Side-chain changes in a minibinder against an LprI-like domain protein

The target was the lysozyme inhibitor LprI-like N-terminal domain-containing protein from Enterobacterales.

Target sequence: MKTITLFLAVWLILTMKVYADDGCASQTSGSDILQCTLKAKQQAEASLNAAYSAAKKRVNNSSAADKNLAQNYLKTLLDSQRGWLKFRDGQCRLEAFLAEEGTNANNMLESKCVARMDNERVTQLAAMPYQ

Starting binder sequence: MKELSDEELEKEFEKLKKDVKEAEGSDDEPVIGEFYASSFVFDLAKKAKFLNVKVSDENKENLKKKFMKNGLDEEDADWAIKRLKEYLNQ

In silico complex, binder last:
Amino acid sequence: MKTITLFLAVWLILTMKVYADDGCASQTSGSDILQCTLKAKQQAEASLNAAYSAAKKRVNNSSAADKNLAQNYLKTLLDSQRGWLKFRDGQCRLEAFLAEEGTNANNMLESKCVARMDNERVTQLAAMPYQ
Amino acid sequence: MKELSDEELEKEFEKLKKDVKEAEGSDDEPVIGEFYASSFVFDLAKKAKFLNVKVSDENKENLKKKFMKNGLDEEDADWAIKRLKEYLNQ
Repeated sequence: MKTITLFLAVWLILTMKVYADDGCASQTSGSDILQCTLKAKQQAEASLNAAYSAAKKRVNNSSAADKNLAQNYLKTLLDSQRGWLKFRDGQCRLEAFLAEEGTNANNMLESKCVARMDNERVTQLAAMPYQ
Repeated sequence: MKELSDEELEKEFEKLKKDVKEAEGSDDEPVIGEFYASSFVFDLAKKAKFLNVKVSDENKENLKKKFMKNGLDEEDADWAIKRLKEYLNQ
């Protein structure tokens, strides 16, 4: 019984660390934490924009001899990206429901979600056009 | 309901340009791509709802012109304005 109790306590401590693992959580005030979070979102948005532009360039370069193939690929990529944006905005709005609209907490939750999803999408875009 | 003034819209758009410039680490005039535009219209709609401010058809047309002047072709600018309309209706 004592061994089981210690094991459960260690597990609880380890799970708490996962929830506190935020690069902006080490800031000294709530205002500084919000600023850090908004900056991370801005940087992720810049990376996403650059990754999409680079993917378009790679598609055009890889299909220079077949303009119809490149055009169809780019149309599909645009449709995919626009669908993904609708998904991201809905998802991040859902995550922000933990806090009231117009509050710093709501803005932080939404912004953290956007930064996370943008950085994940950058990886997906970097693989295009596959081969 | 009070309408968003052209001056307020210009201020918000200049803040976007400043934020993009800082995020990209460039002294150059920033290119406002469709993802920056998507985030901007989402944030604008959210702010307008919270402050109970109407975003007029003239505001939307002026914003479309700003997007086109700063990096979007007309199709992408039209798409961003459509997104704005959708967010305002939610």

All structures and binding outcomes here were predicted by computation, and none was measured in an assay.

1. The first mutant was A23M, in helix 1 of the binder, where the alanine rested against target Q42. The change was predicted to weaken binding, so the starting sequence remained the working design. Methionine lay against target A46 instead, and binder D19 also lost its packing with target Q42. The longer side chain probably disturbed how helix 1 sat on the target.

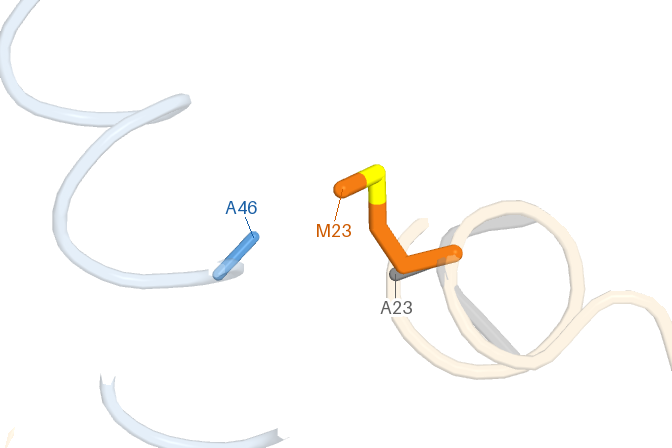
A23M near target A46, with the old binder laid onto the new pose, the old side chain in gray, the new one in orange and the target residue in blue. The close-ups each come from a single predicted structure, whose polar contacts are dashed; only those that persist from model to model count as bonds in the text.

2. S38F replaced a helix 2 serine that only grazed target L85 and D89. Predicted binding weakened sharply, and serine stayed. The mutant could not be placed on the target with any certainty, so there were no new contacts to interpret. A plausible explanation was that the gap here was too narrow for a phenyl ring.

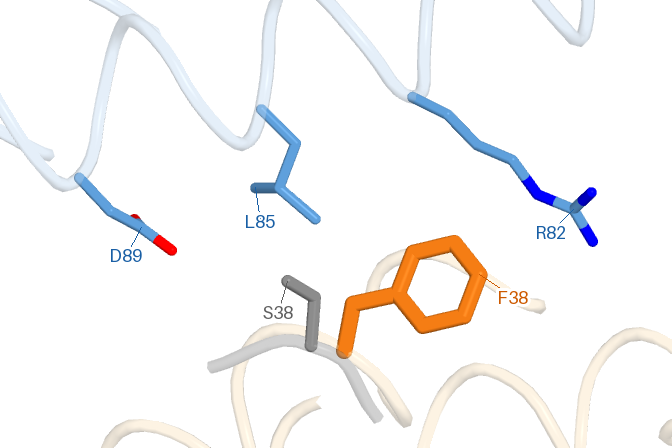
S38F with target R82, L85 and D89.

3. D43W/R83Q altered two charged binder residues. D43, in helix 2, formed a salt bridge with target K41 while sitting near the like-charged target E110. R83, in helix 4, leaned on target K86 and paired with target D89. Together the changes were predicted to weaken binding, and the mutant was dropped. Tryptophan found no lasting contact, and glutamine only brushed target K86. Losing the salt bridges may have outweighed any relief from binder K49 no longer lying near target R93, but the cost could not be assigned to either change alone.

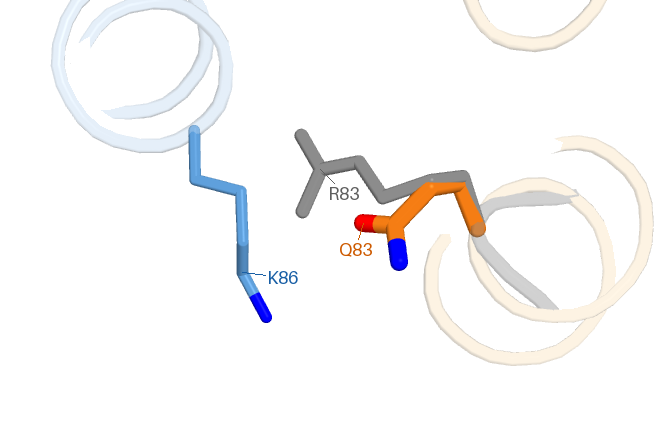
R83Q and target K86, with the old binder superimposed on the new pose.

4. E34L/R83Q combined the same helix 4 change with one in helix 2. Binder E34 had only marginal contact with target Y52, L78 and R82, while R83 engaged target K86 and D89. This pair was predicted to strengthen binding and became the working design. Leucine settled against target L85, glutamine kept the contact with target K86 without the salt bridge to D89, and binder E75 came to rest on target R82. Replacing a charge with a hydrocarbon beside a largely nonpolar patch was a likely benefit, although E34L was not tested alone.

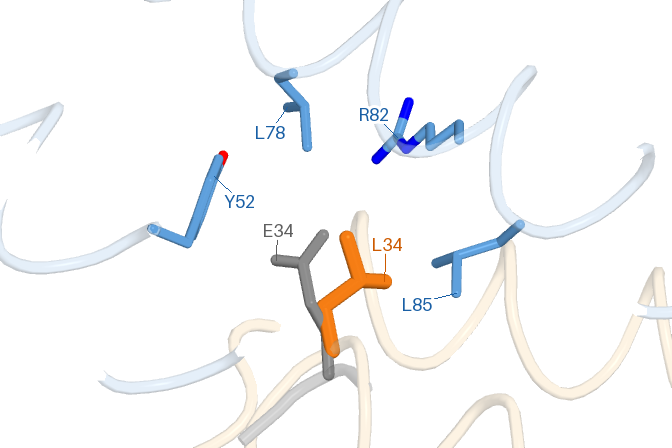
E34L with target Y52, L78, R82 and L85.

5. Y36D replaced a helix 2 tyrosine that lay across target E45, A46 and N49. The result was a large loss of predicted binding, so tyrosine was retained. Aspartate made a hydrogen bond to target N49 but reproduced none of the ring's packing. The lost surface coverage probably mattered, and a negative charge near target E45 may have added to the cost.

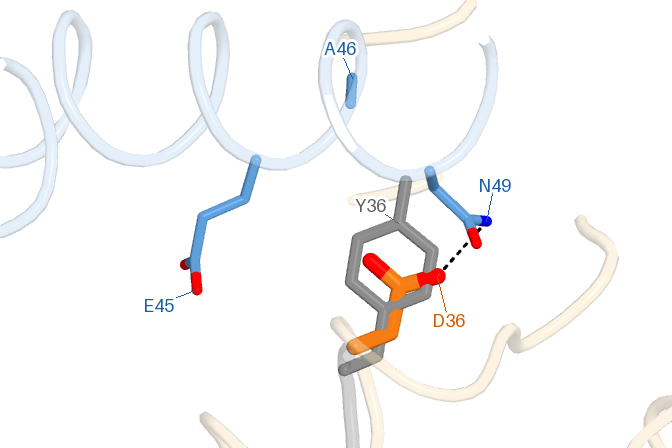
Y36D with target E45, A46 and N49.

6. Y36F removed just the hydroxyl from the same tyrosine, whose ring covered target E45, A46 and N49. Predicted binding was essentially unchanged, and the working design kept Y36. Phenylalanine touched the same target residues. Taken with the aspartate mutant, this suggested that the ring did the useful work and the hydroxyl added little.

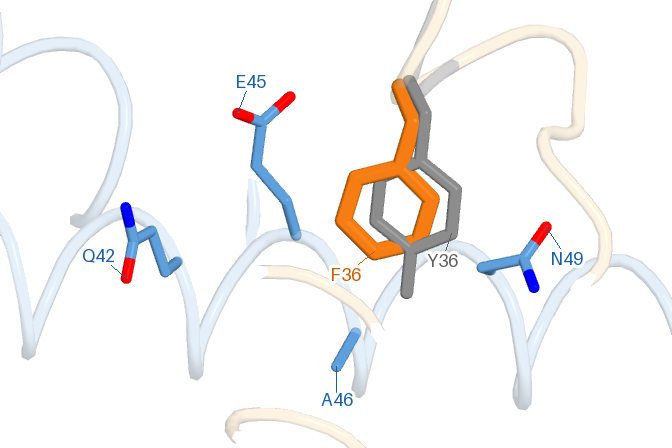
Y36F with target Q42, E45, A46 and N49.

7. E75D shortened a helix 4 glutamate that both lay against target R82 and formed a salt bridge with it. The change was predicted to strengthen binding and was carried forward with E34L/R83Q. Aspartate kept the salt bridge without the packing, so the contacts alone did not explain the gain. Possibly the shorter side chain gave up less freedom of movement in holding the arginine.

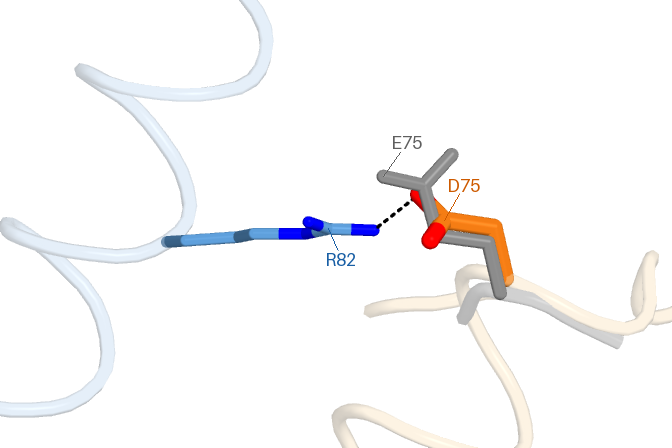
E75D beside target R82.

8. L34K put a lysine in place of the helix 2 leucine that sat against target L85. It was predicted to weaken binding greatly and was discarded. Lysine reached target L78 instead. Farther along the helix, binder F42 and D43 drew away from target E110, and binder K46 lost a hydrogen bond to target N106, while binder Y87 in helix 4 gained contact with target R93. A charge was probably poorly tolerated beside the nonpolar patch, and the distant effects suggested that helix 2 had shifted.

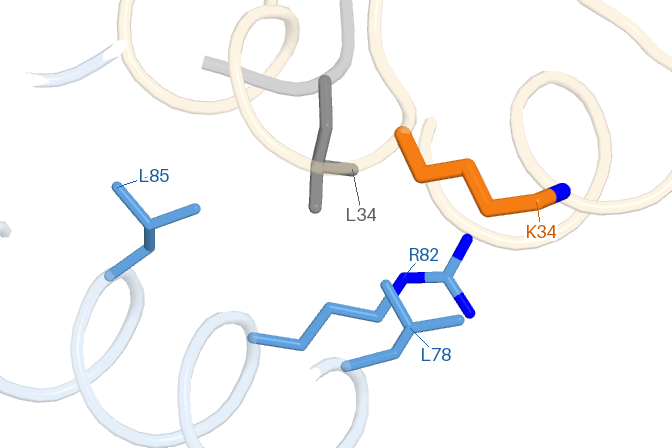
L34K with target L78, R82 and L85.

9. Y36F was tried again, now with D75 in the binder and the tyrosine still spanning target E45, A46 and N49. It made no appreciable difference to predicted binding and was not adopted. This time phenylalanine touched target E45 and A46 but not N49, which suggested that the ring could give up that part of its footprint cheaply.

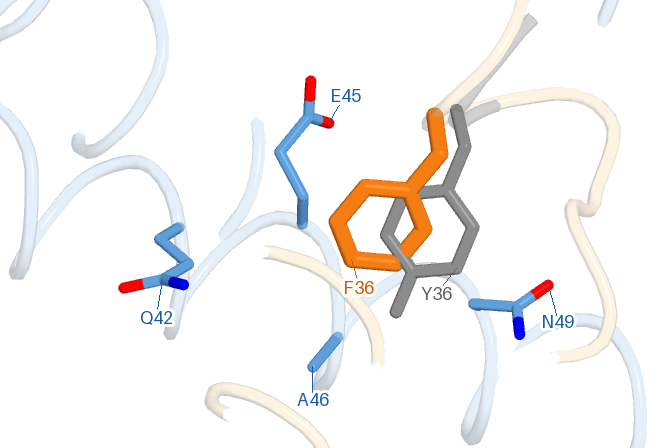
Y36F alongside target Q42, E45, A46 and N49.

10. K69E reversed the charge of a helix 3 lysine that had no persistent contact with the target. Binding was predicted to stay about level, and lysine remained. Glutamate did not engage the target either, so the position was probably too far from the interface for its charge to matter.

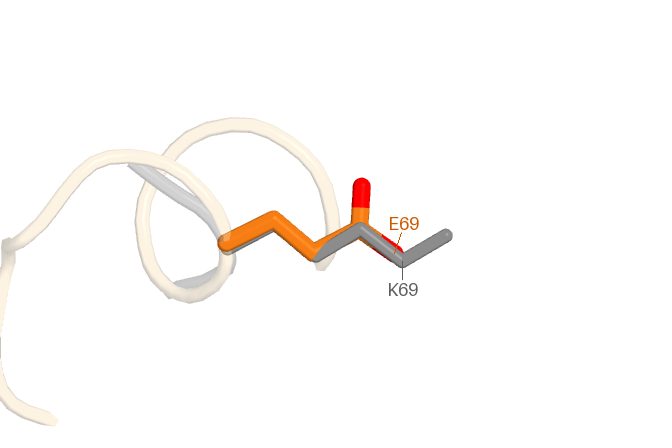
K69E, with no target residue near enough to be drawn.

11. E22H changed a helix 1 glutamate that lightly touched target Q43. The mutant roughly matched the working design in predicted binding and was set aside. Histidine made no stable contact with the target, implying that the original glancing contact had been worth little.

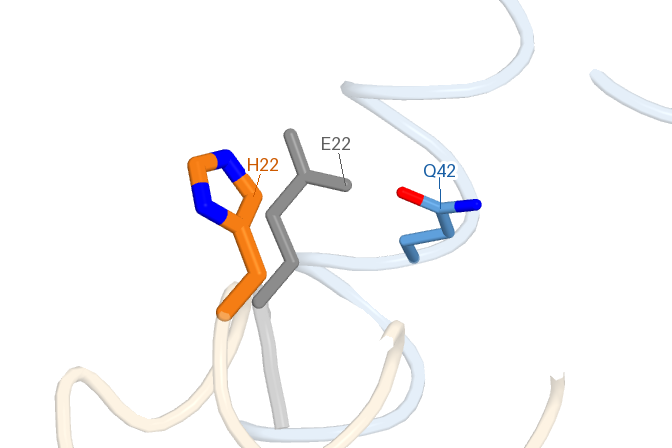
E22H with target Q42.

12. F50E swapped an acid for the helix 2 phenylalanine that rested on E101 and G102 in a target loop. Predicted binding hardly moved, and the working design kept F50. Glutamate still touched target G102, though no longer E101. Unlike the ring at binder position 36, this one appeared dispensable, perhaps because its contact with the loop was fairly exposed to solvent.

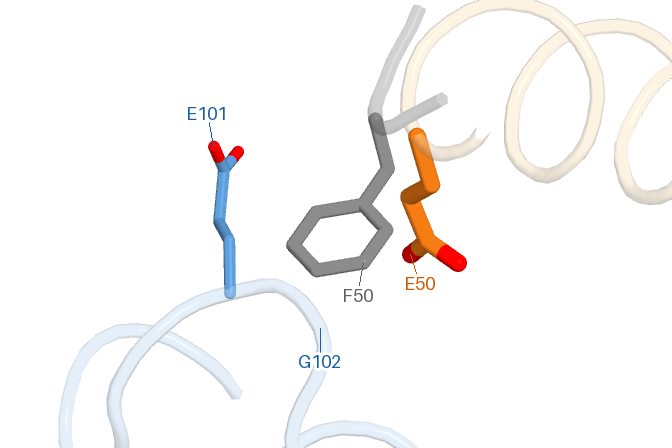
F50E with target E101 and G102.

13. F35Q replaced a helix 2 phenylalanine nestled among target L48, N49, Y52, Q81 and L85. Stronger binding was predicted, and the change joined the working design. Glutamine stayed against target L48, Y52 and Q81 and added a hydrogen bond to Q81, while binder W79 gained contact with target K86. The site mixed polar and nonpolar groups, so it may have suited a side chain that could both occupy it and pair with the target's amide.

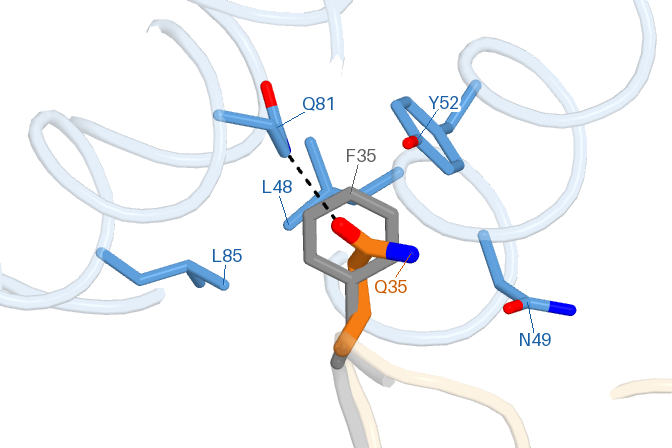
F35Q with target L48, N49, Y52, Q81 and L85.

14. Q83E introduced a negative charge in helix 4, where glutamine lay along target K86. The change was predicted neither to strengthen nor to weaken binding appreciably, so Q83 stayed. Glutamate kept that contact and formed a salt bridge with the lysine, but binder K82 now also sat close to target K86. That repulsion, along with the cost of stripping water from the charges, may have offset the new attraction.

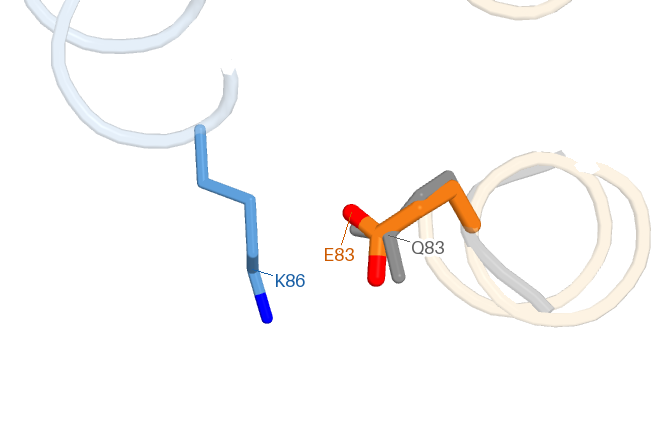
Q83E beside target K86.

15. L34F enlarged the helix 2 leucine, which by now touched target Y52 as well as L85. Predicted binding came out about the same, and leucine was kept. The ring spread over target Y52, L78, Q81, R82 and L85, and binder Q35 also reached L85. However, binder S38 lost contact with target L85, as did binder W79 with target K86. The gains and losses may have cancelled, with either nonpolar side chain serving the patch adequately.

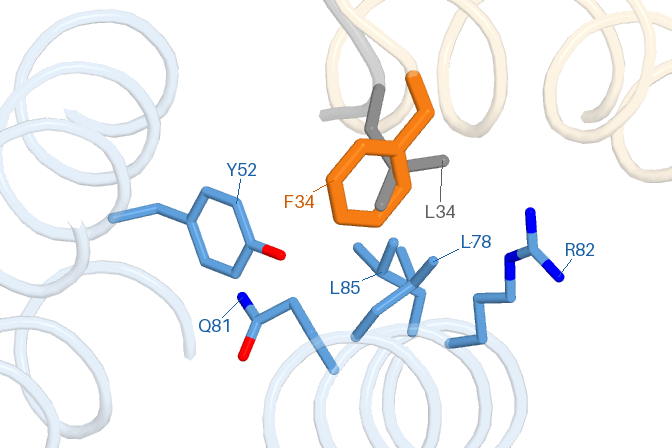
L34F with target Y52, L78, Q81, R82 and L85.

16. F42Y added a hydroxyl to the helix 2 phenylalanine lying against target D89 and E110. No real shift in binding was predicted, and the working design stood. Tyrosine preserved those contacts and made a hydrogen bond to target E110. That bond probably just replaced ones the two groups would otherwise have made with water.

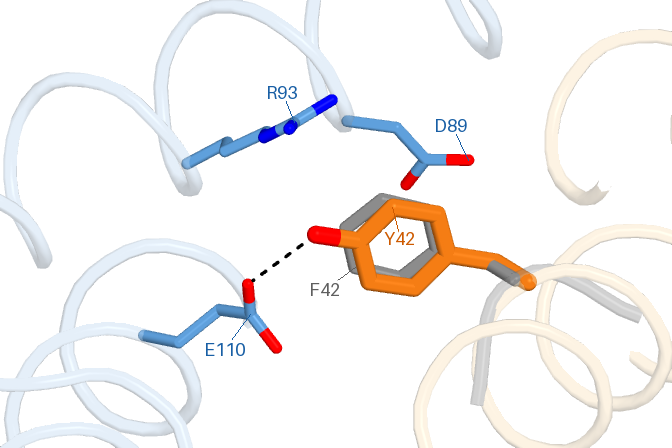
F42Y with target D89, R93 and E110.

The best design overall was mutant 13, carrying E34L/F35Q/E75D/R83Q. It was predicted to bind far more strongly than the starting binder, and its interface was modelled with confidence.

Final binder sequence: MKELSDEELEKEFEKLKKDVKEAEGSDDEPVIGLQYASSFVFDLAKKAKFLNVKVSDENKENLKKKFMKNGLDEDDADWAIKQLKEYLNQ

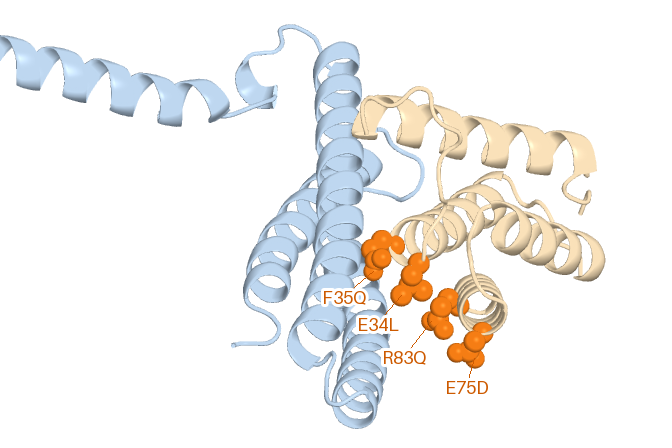
The whole final complex, with the target in pale blue, the binder in pale orange and the side chains that differ from the start as orange spheres.

The predictions favored an interface carried by binder helices 2 and 4. On helix 2 they favored a nonpolar side chain at position 34, leucine or phenylalanine, against target Y52 and L85. Next to it they preferred glutamine at 35, hydrogen bonded to target Q81, and an aromatic ring at 36 over target E45 and A46. At 38, beside target L85, the small serine fared far better than phenylalanine, while either phenylalanine or tyrosine served at 42 against target D89 and E110. Polar contacts completed this face, with binder S39 bonding to target E45 and R88, binder D43 to target K41, and binder K46 to target N106, N107 and E110, although none of these was changed alone.

On helix 4 the predictions favored aspartate over glutamate at 75, where it joined binder D76 in pairing with target R82. Position 83 accepted glutamine or glutamate against target K86. Binder W79 covered target R82, L85 and K86, and binder E86 and Y87 bonded to target K86 and D89 respectively, but their contributions were not tested.

The changes to avoid, by these predictions, were lysine at binder position 34, aspartate in place of the ring at 36, extra bulk at 23 or 38, and the combined D43W/R83Q change. The changes at 22, 50 and 69 made little difference. An extra hydrogen bond, salt bridge or patch of packing did not by itself guarantee stronger predicted binding.